Designing a minibinder against the Tol-pal system-associated acyl-CoA thioesterase

How can a helix grip a surface made mostly of short, nonpolar side chains? That is the problem at this site on the Tol-pal system-associated acyl-CoA thioesterase from Pseudomonadota. Its strands are rich in valine, and the neighbouring loops mix hydrophobic residues with lysine and arginine. A binder has to cover nonpolar surface without crowding it, while leaving polar groups either in water or paired with a partner.

Target sequence: MKGESIFRVYYEDTDAGGIVYHANYLRFMERGRAEWLRSLGLDQNILKTDYSILFVVVKSEIYYKSPARLDDQIKVFTEVKQLKRASVIFAQRIENSLVELCMANNVVACVDSKSLVPKRIPDQLLGIFTNGD

Starting binder, 74 residues: GESREEILERQHKNFEKYISGNDPEIKELLIKKYEEFIEEVLANPYTPEEIKNRFAHFRAALYVEKEEILEARQ

Folding the sequences together gives this model.
């Protein structure tokens, strides 16, 4: 249920001052969640084709502590804080080699892959997510 | 003026402010009102596709709020 992903901050991630634009931390966290899924043998394509679902972010609560800069190597930590019947709350944080850069709670909802109508997480996936403990 | 997209987004932001209370019965009434509004937007054939996609996303968020209220009753 825990994941760690490593990324390099590139020029495209920064603003004119060489600091990561605050919205881009959410993109790094999305990649972190994608790598967490992959560590369980899943990805968005498998969820869509084999389970007929997608997870979509419906709420993010993020706290910015220190800026990331061009060429920083950052670590994204991903952990399931709460697993519900139709949603998952991820606790995520980002560090560089020196300090914690930000932390967040990201809530994702389970929806049908075609209609986008909310639906319950398939029991098979709930088992996979809990066994990852 | 304000585009239809901007009006609809403002209405959703106002809903988020109103839902901040801790009273589950008031939250349920507000959620029910906005659920009906969201479905009206989604059912309208003249609603632009971009707006439909955003409101489908709001529907997912609203469903999570309903899930939280149900759990609080437990």
């Amino acid at each position: 249920m825990k994941g760690e992903s490593i990324f390099r901050v590139y020029y495209e991630d920064t603003d004119a001052g060489g600091i990561v634009y605050h919205a881009n931390y959410l993109r790094f966290m999305e990649r972190g969640r994608a790598e967490w899924l992959r560590s369980l043998g899943l990805d968005q394509n498998i969820l869509k084709t084999d389970y007929s679902i997608l997870f979509v972010v419906v709420k993010s609560e993020i706290y910015y502590k220190s800026p990331a800069r061009l060429d920083d190597q950052i670590k994204v930590f991903t952990e399931v804080k709460q697993l519900k019947r139709a949603s998952v709350i991820f606790a995520q944080r980002i560090e560089n080699s020196l300090v914690e850069l930000c932390m967040a709670n990201n809530v994702v909802a389970c929806v049908d892959s075609k209609s986008l109508v909310p639906k319950r997480i398939p029991d098979q996936l709930l088992g996979i997510f809990t066994n990852g403990d | 003026g304000e585009s239809r997209e901007e009006i609809l987004e403002r209405q959703h932001k106002n809903f988020e402010k109103y839902i901040s209370g801790n009273d589950p019965e008031i939250k349920e009434l507000l959620i029910k009102k906005y659920e009906e509004f969201i479905e009206e937007v989604l059912a309208n054939p003249y609603t632009p596709e971009e707006i439909k996609n955003r409101f489908a996303h709001f529907r997912a968020a609203l469903y999570v709020e309903k899930e939280e209220i149900l759990e609080a009753r437990q």

The starting binder meets the site with its third helix. Each mutant below carries one or more swaps and is compared with the template, the best design up to that point. All structures are predicted, and every verdict on binding is computed from their interfaces rather than measured.

1. Checked in silico, E28->T looks like a wash. Position 28 lies in binder helix 2, where neither glutamate nor threonine keeps a lasting contact with the target. A salt bridge appears elsewhere, between binder E68 and target K59, but brings no net advantage. The starting design remains the template.

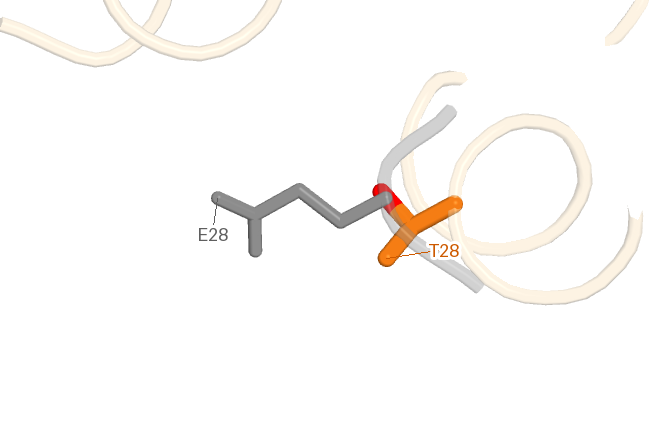
E28->T, with no target residue near enough to draw; close-ups show the old side chain in gray, the new one in orange and any target residues in blue. Dashes in these pictures mark polar contacts in a single prediction; the text follows the consensus of the predictions, so the two can differ.

2. Relative to the template, A60->G is predicted to bind worse. The alanine, in helix 3, only grazes target V56, V58, A109, V111 and P118, yet without its methyl group the binder cannot be placed reliably. Glycine's flexibility may weaken the helix in this sequence, though there are no new contacts to test that idea against. The swap is dropped.

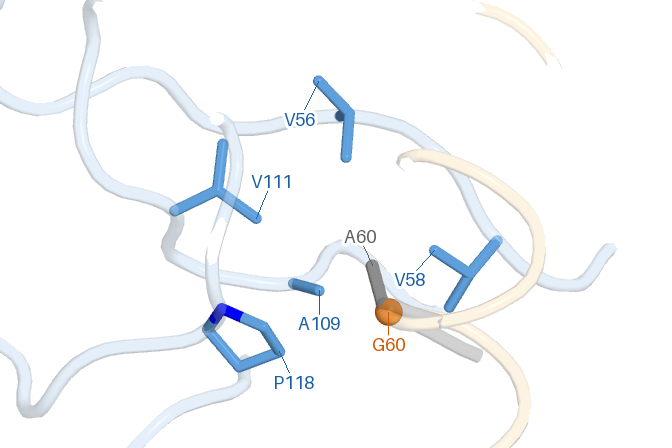
A60->G beside target V56, V58, A109, V111 and P118.

3. With A61->F, binding is expected to stay level with the template. The phenyl ring rests on target V58 as the alanine did, so the extra bulk finds no new partner. Binder E65 and E68 form salt bridges with target K59, while binder E67 stops packing against target K84. The template keeps its alanine.

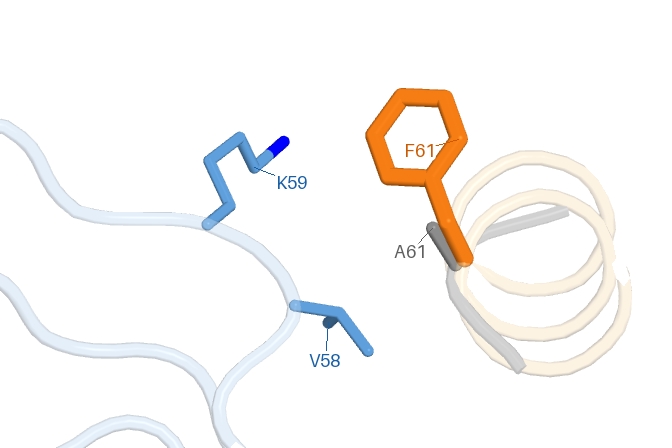
A61->F with target V58 and K59.

4. The mutant A60->L/A61->L is classed as reducing predicted affinity. Both alanines lie near target V58, and with leucines in their place no dependable binding arrangement emerges. Since position 61 has accepted phenylalanine, crowding at position 60 is the likelier cause, but the pair does not isolate it. Neither swap is kept.

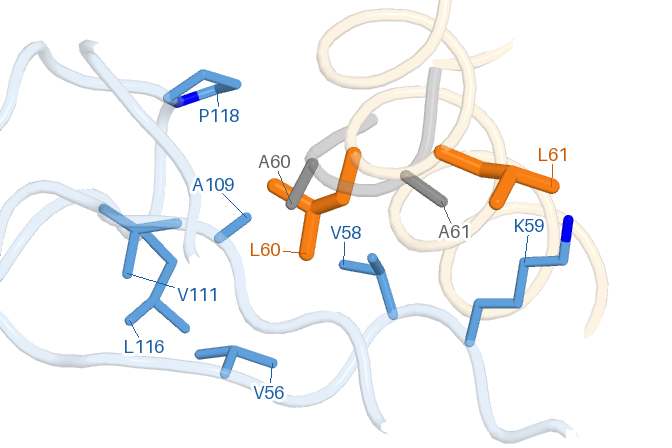
A60->L/A61->L among target residues including V56, V58, A109 and V111.

5. In silico, R59->F looks like an upgrade. The arginine lies against target V117 and P118, and phenylalanine keeps both while also reaching target L116. An uncharged ring plausibly suits this hydrophobic loop better than a flexible, charged side chain. Helix 1 also joins the interface: binder Q11 hydrogen-bonds to the backbone of target S115, and binder N14 and Y18 meet target V117 and P118, respectively. Binder A61 eases off target V58 and binder E67 loses its hold on target A86, but the mutant becomes the template.

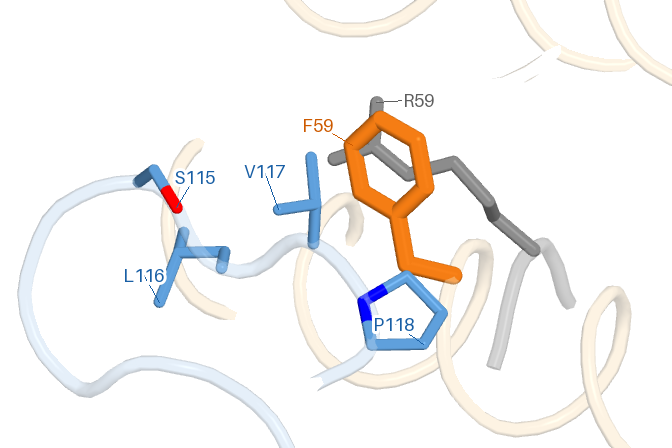
R59->F beside target S115, L116, V117 and P118.

6. Compared with the new template, S20->A/F59->R is predicted to bind less well. Binder S20, in helix 1, has no regular partner on the target, whereas F59 covers target L116, V117 and P118. The mutant's placement is uncertain. Losing the ring is the natural explanation, given the previous result, although position 20 may contribute. The template keeps S20 and F59.

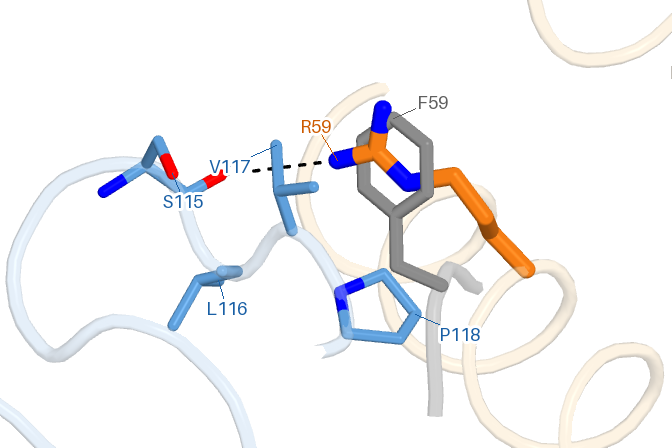
F59->R with target S115, L116, V117 and P118.

7. Once A61->S is made, binding is expected to decrease. In this template the alanine only brushes target V58, and the serine mutant yields no trustworthy arrangement of the complex. Serine is more polar and less favourable in a helix, which may matter in this background, but so light a contact explains little. The swap is set aside.

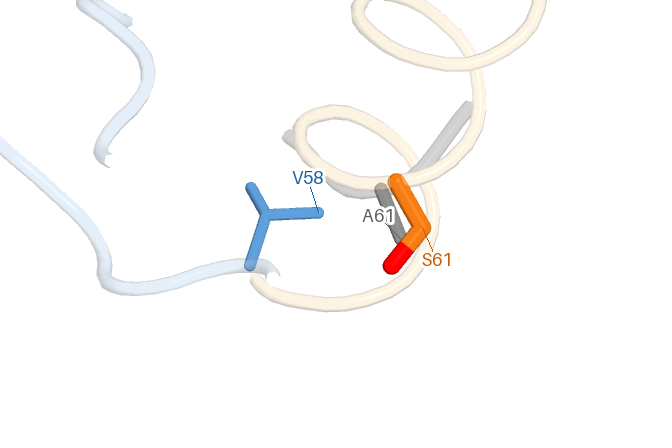
A61->S next to target V58.

8. The mutant A60->G, now made alongside F59, is classed as greatly enhancing predicted affinity. The alanine presses on target V56, whereas glycine skims target V56, V58, A109 and V111, and binder A61 settles back onto target V58. Removing the methyl group may let the helix seat more comfortably on the strands. The same swap was unfavourable with R59, so perhaps it pays only once F59 holds the binder against the neighbouring loop. A swap's value can thus reverse when the residue next door changes. G60 joins the template.

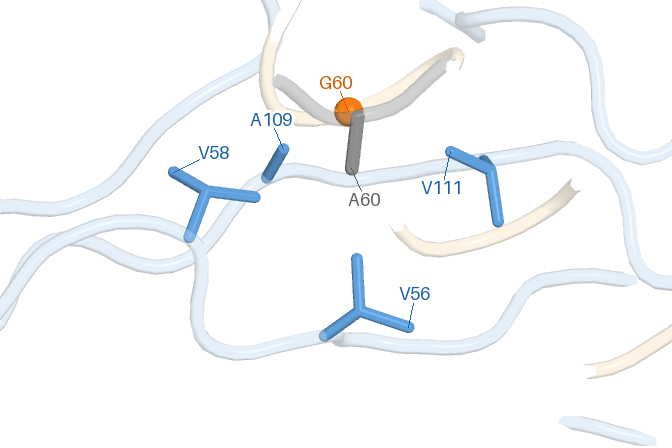
A60->G facing target V56, V58, A109 and V111.

9. Checked computationally, Y63->W/V64->I looks like a downgrade. In helix 3, Y63 lies against target A86 and P118 and hydrogen-bonds to the backbone of that alanine. Tryptophan keeps the packing and adds target R85, but loses the hydrogen bond. Isoleucine meets target V58 and V107 just as valine does, and binder Y18 gains contact with target V117. The missing bond is a plausible cause, though the two swaps cannot be separated. Both are discarded.

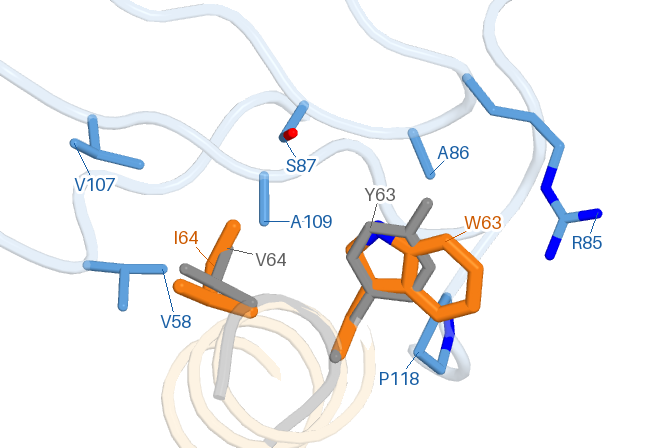
Y63->W/V64->I with target residues including V58, R85, A86, V107 and P118.

10. Relative to the template, P24->E is predicted to bind about equally well. Neither residue at this helix 2 position engages the target consistently. Binder Y63 picks up contact with target S87, without a clear benefit, and the template is unchanged.

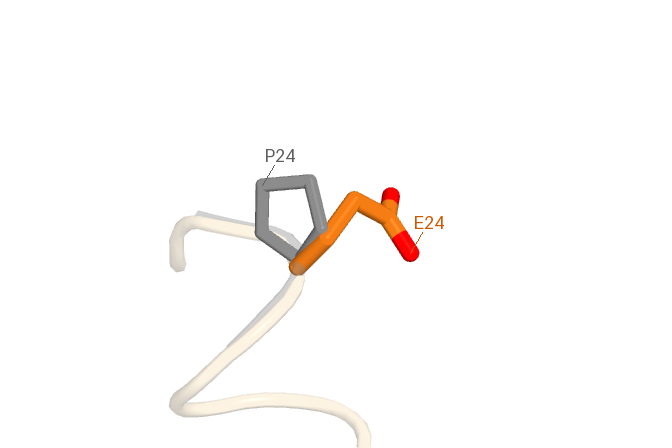
P24->E, with no target residue close enough to be shown.

11. With E71->M, binding is expected to hold steady. The glutamate, near the end of helix 3, forms a salt bridge with target K84, while methionine finds no stable partner. The bridge appears dispensable, perhaps because water competes well for both charges. E71 stays in the template.

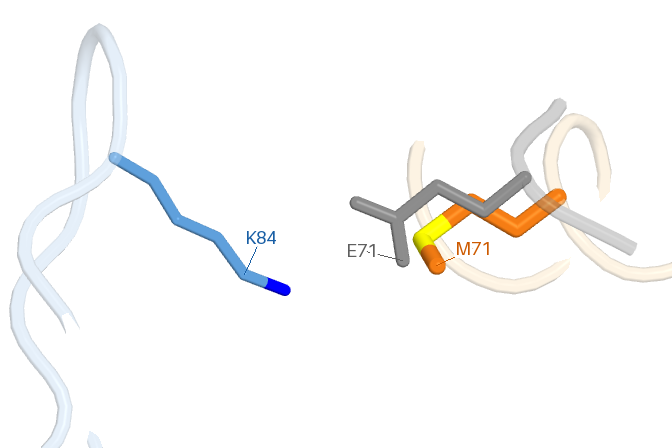
E71->M near target K84.

12. The mutant G60->V is classed as sharply reducing predicted affinity. Glycine sits just within reach of target V56, V58, A109 and V111, and with valine the binder has no well-defined position. A branched side chain probably cannot fit between helix and strands, consistent with glycine's advantage over alanine once F59 is present. G60 is retained.

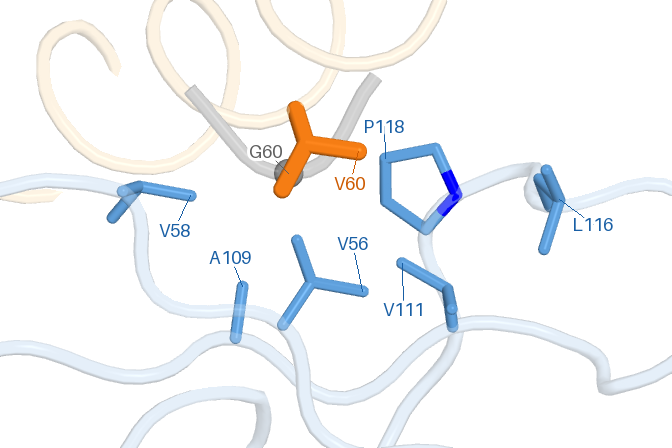
G60->V amid target V56, V58, A109, V111, L116 and P118.

13. In silico, N22->F/I26->L looks like an improvement. Binder position 22 is in a loop and position 26 is in helix 2, and neither has a persistent target contact before or after. Binder Y63 gains packing against target S87, but that also happened in mutant 10 without benefit, so the contacts do not explain the result. Better packing within the binder is one possibility, and neither swap can be credited alone. Both enter the template.

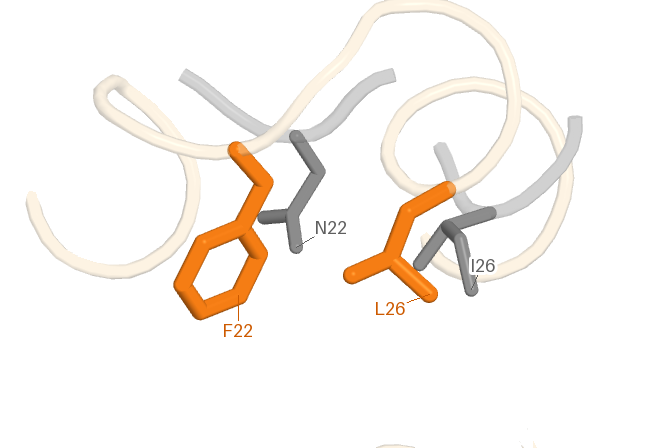
N22->F/I26->L, with no target residue within drawing distance.

14. Against this template, Y63->E is predicted to bind far worse. Glutamate still touches target A86 and P118, but gives up the tyrosine's contact with target S87 and its hydrogen bond to the backbone of target A86. Binder E67 now bonds to that backbone and leans on target K84, which does not make up the loss. Putting a charge where a ring covered nonpolar surface is probably costly too. Y63 stays.

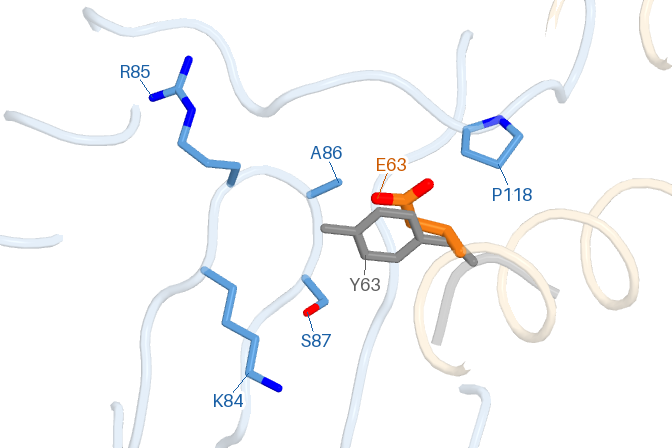
Y63->E with target K84, R85, A86, S87 and P118.

15. When A61->S is made on the current template, binding is expected to stay level. Alanine's packing against target V58 fades to a glancing contact with serine. The swap was harmful in mutant 7, so the changes adopted since may have made the interface more forgiving here. With nothing gained, the template keeps A61.

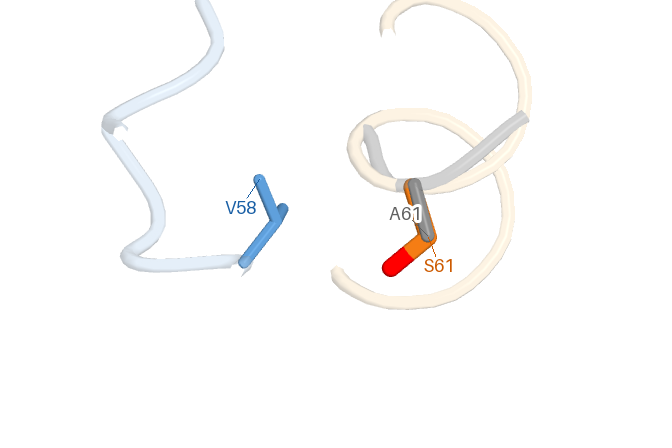
A61->S alongside target V58.

16. The mutant Y63->I is classed as strongly reducing predicted affinity. Isoleucine contacts target A86, A109 and P118, but loses target S87 and cannot make the tyrosine's hydrogen bond. Binder F59 also slips off target L116, and binder A61 off target V58. New contacts from binder E67 to target K84, A86 and S87 do not compensate. Hydrophobicity alone seems insufficient at position 63, where every replacement tried lacks tyrosine's pairing of a ring with a hydroxyl. The swap is rejected.

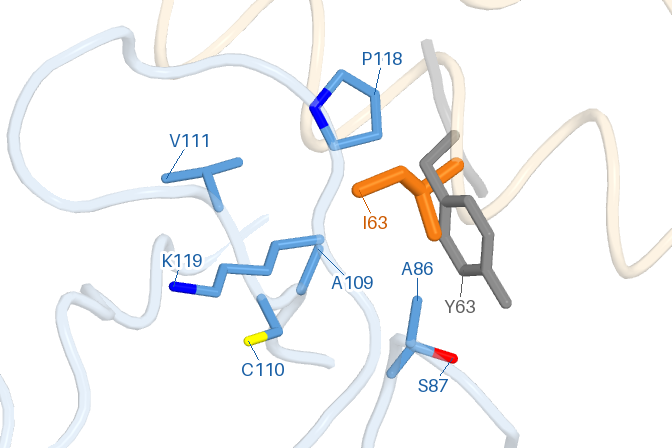
Y63->I among target residues including A86, S87, A109 and P118.

17. Checked in silico, Y18->L looks like a major downgrade. Both side chains reach from helix 1 to target P118, so the differences lie elsewhere. Binder F59 loses target L116, and binder Y63 loses both its backbone hydrogen bond and its contact with target S87, although binder E67 gains a bond to that serine. The larger tyrosine may brace the other aromatic residues in position. The template keeps Y18.

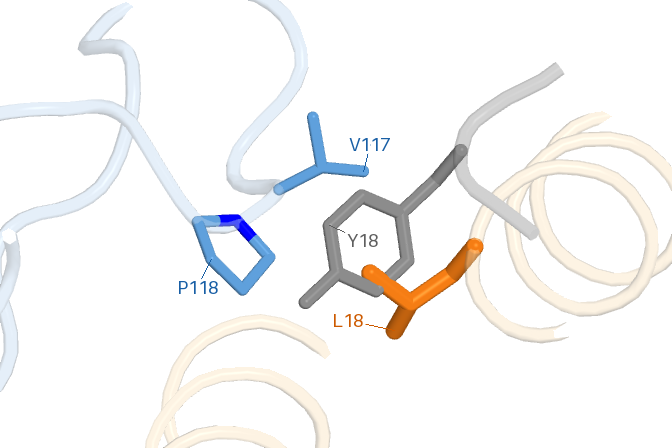
Y18->L beside target V117 and P118.

18. Relative to the template, E68->W is predicted to bind worse. This helix 3 glutamate forms a salt bridge with target K59, whereas tryptophan makes no sustained contact. Binder V64 also comes away from target V58, so the cost may reflect lost packing as well as lost charge pairing. The swap is not adopted.

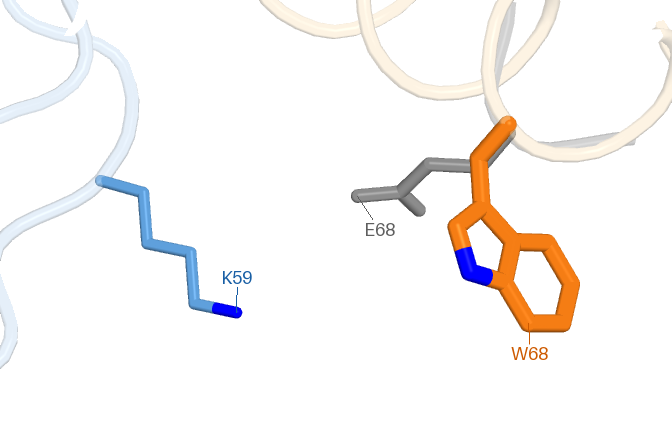
E68->W near target K59.

The best design overall is mutant 13, which carries N22->F/I26->L/R59->F/A60->G. It is predicted to bind far better than the starting design, and its interface is modelled with confidence.

Final sequence: GESREEILERQHKNFEKYISGFDPELKELLIKKYEEFIEEVLANPYTPEEIKNRFAHFFGALYVEKEEILEARQ

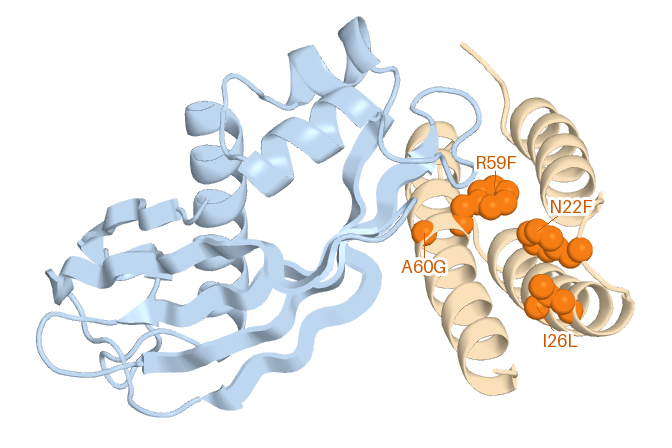
The whole final complex, with the target in pale blue, the binder in pale orange and side chains that differ from the start as orange spheres.

For this target, the predictions favor aromatic side chains gathered around target P118. Binder F59 covers target L116, V117 and P118, binder Y18 approaches from helix 1, and binder Y63 combines ring packing with a hydrogen bond to the backbone of target A86. With F59 in place, they favor glycine at binder position 60, opposite the target's strands. Binder A61 and V64 supply nonpolar contact with target V58, and a negative charge at binder position 68, paired with target K59, appears to matter more than the one at position 71. Binder Q11, N14 and H57 also touch the target but are untested, while F22 and L26 are favored as a pair without steady contacts of their own.

The predictions argue against bulk at binder position 60, arginine at 59, leucine at 18, and side chains at 63 that give up tyrosine's ring or its hydrogen bond. The favored binder is very small where it crosses the target's strands and aromatic where it meets the loops.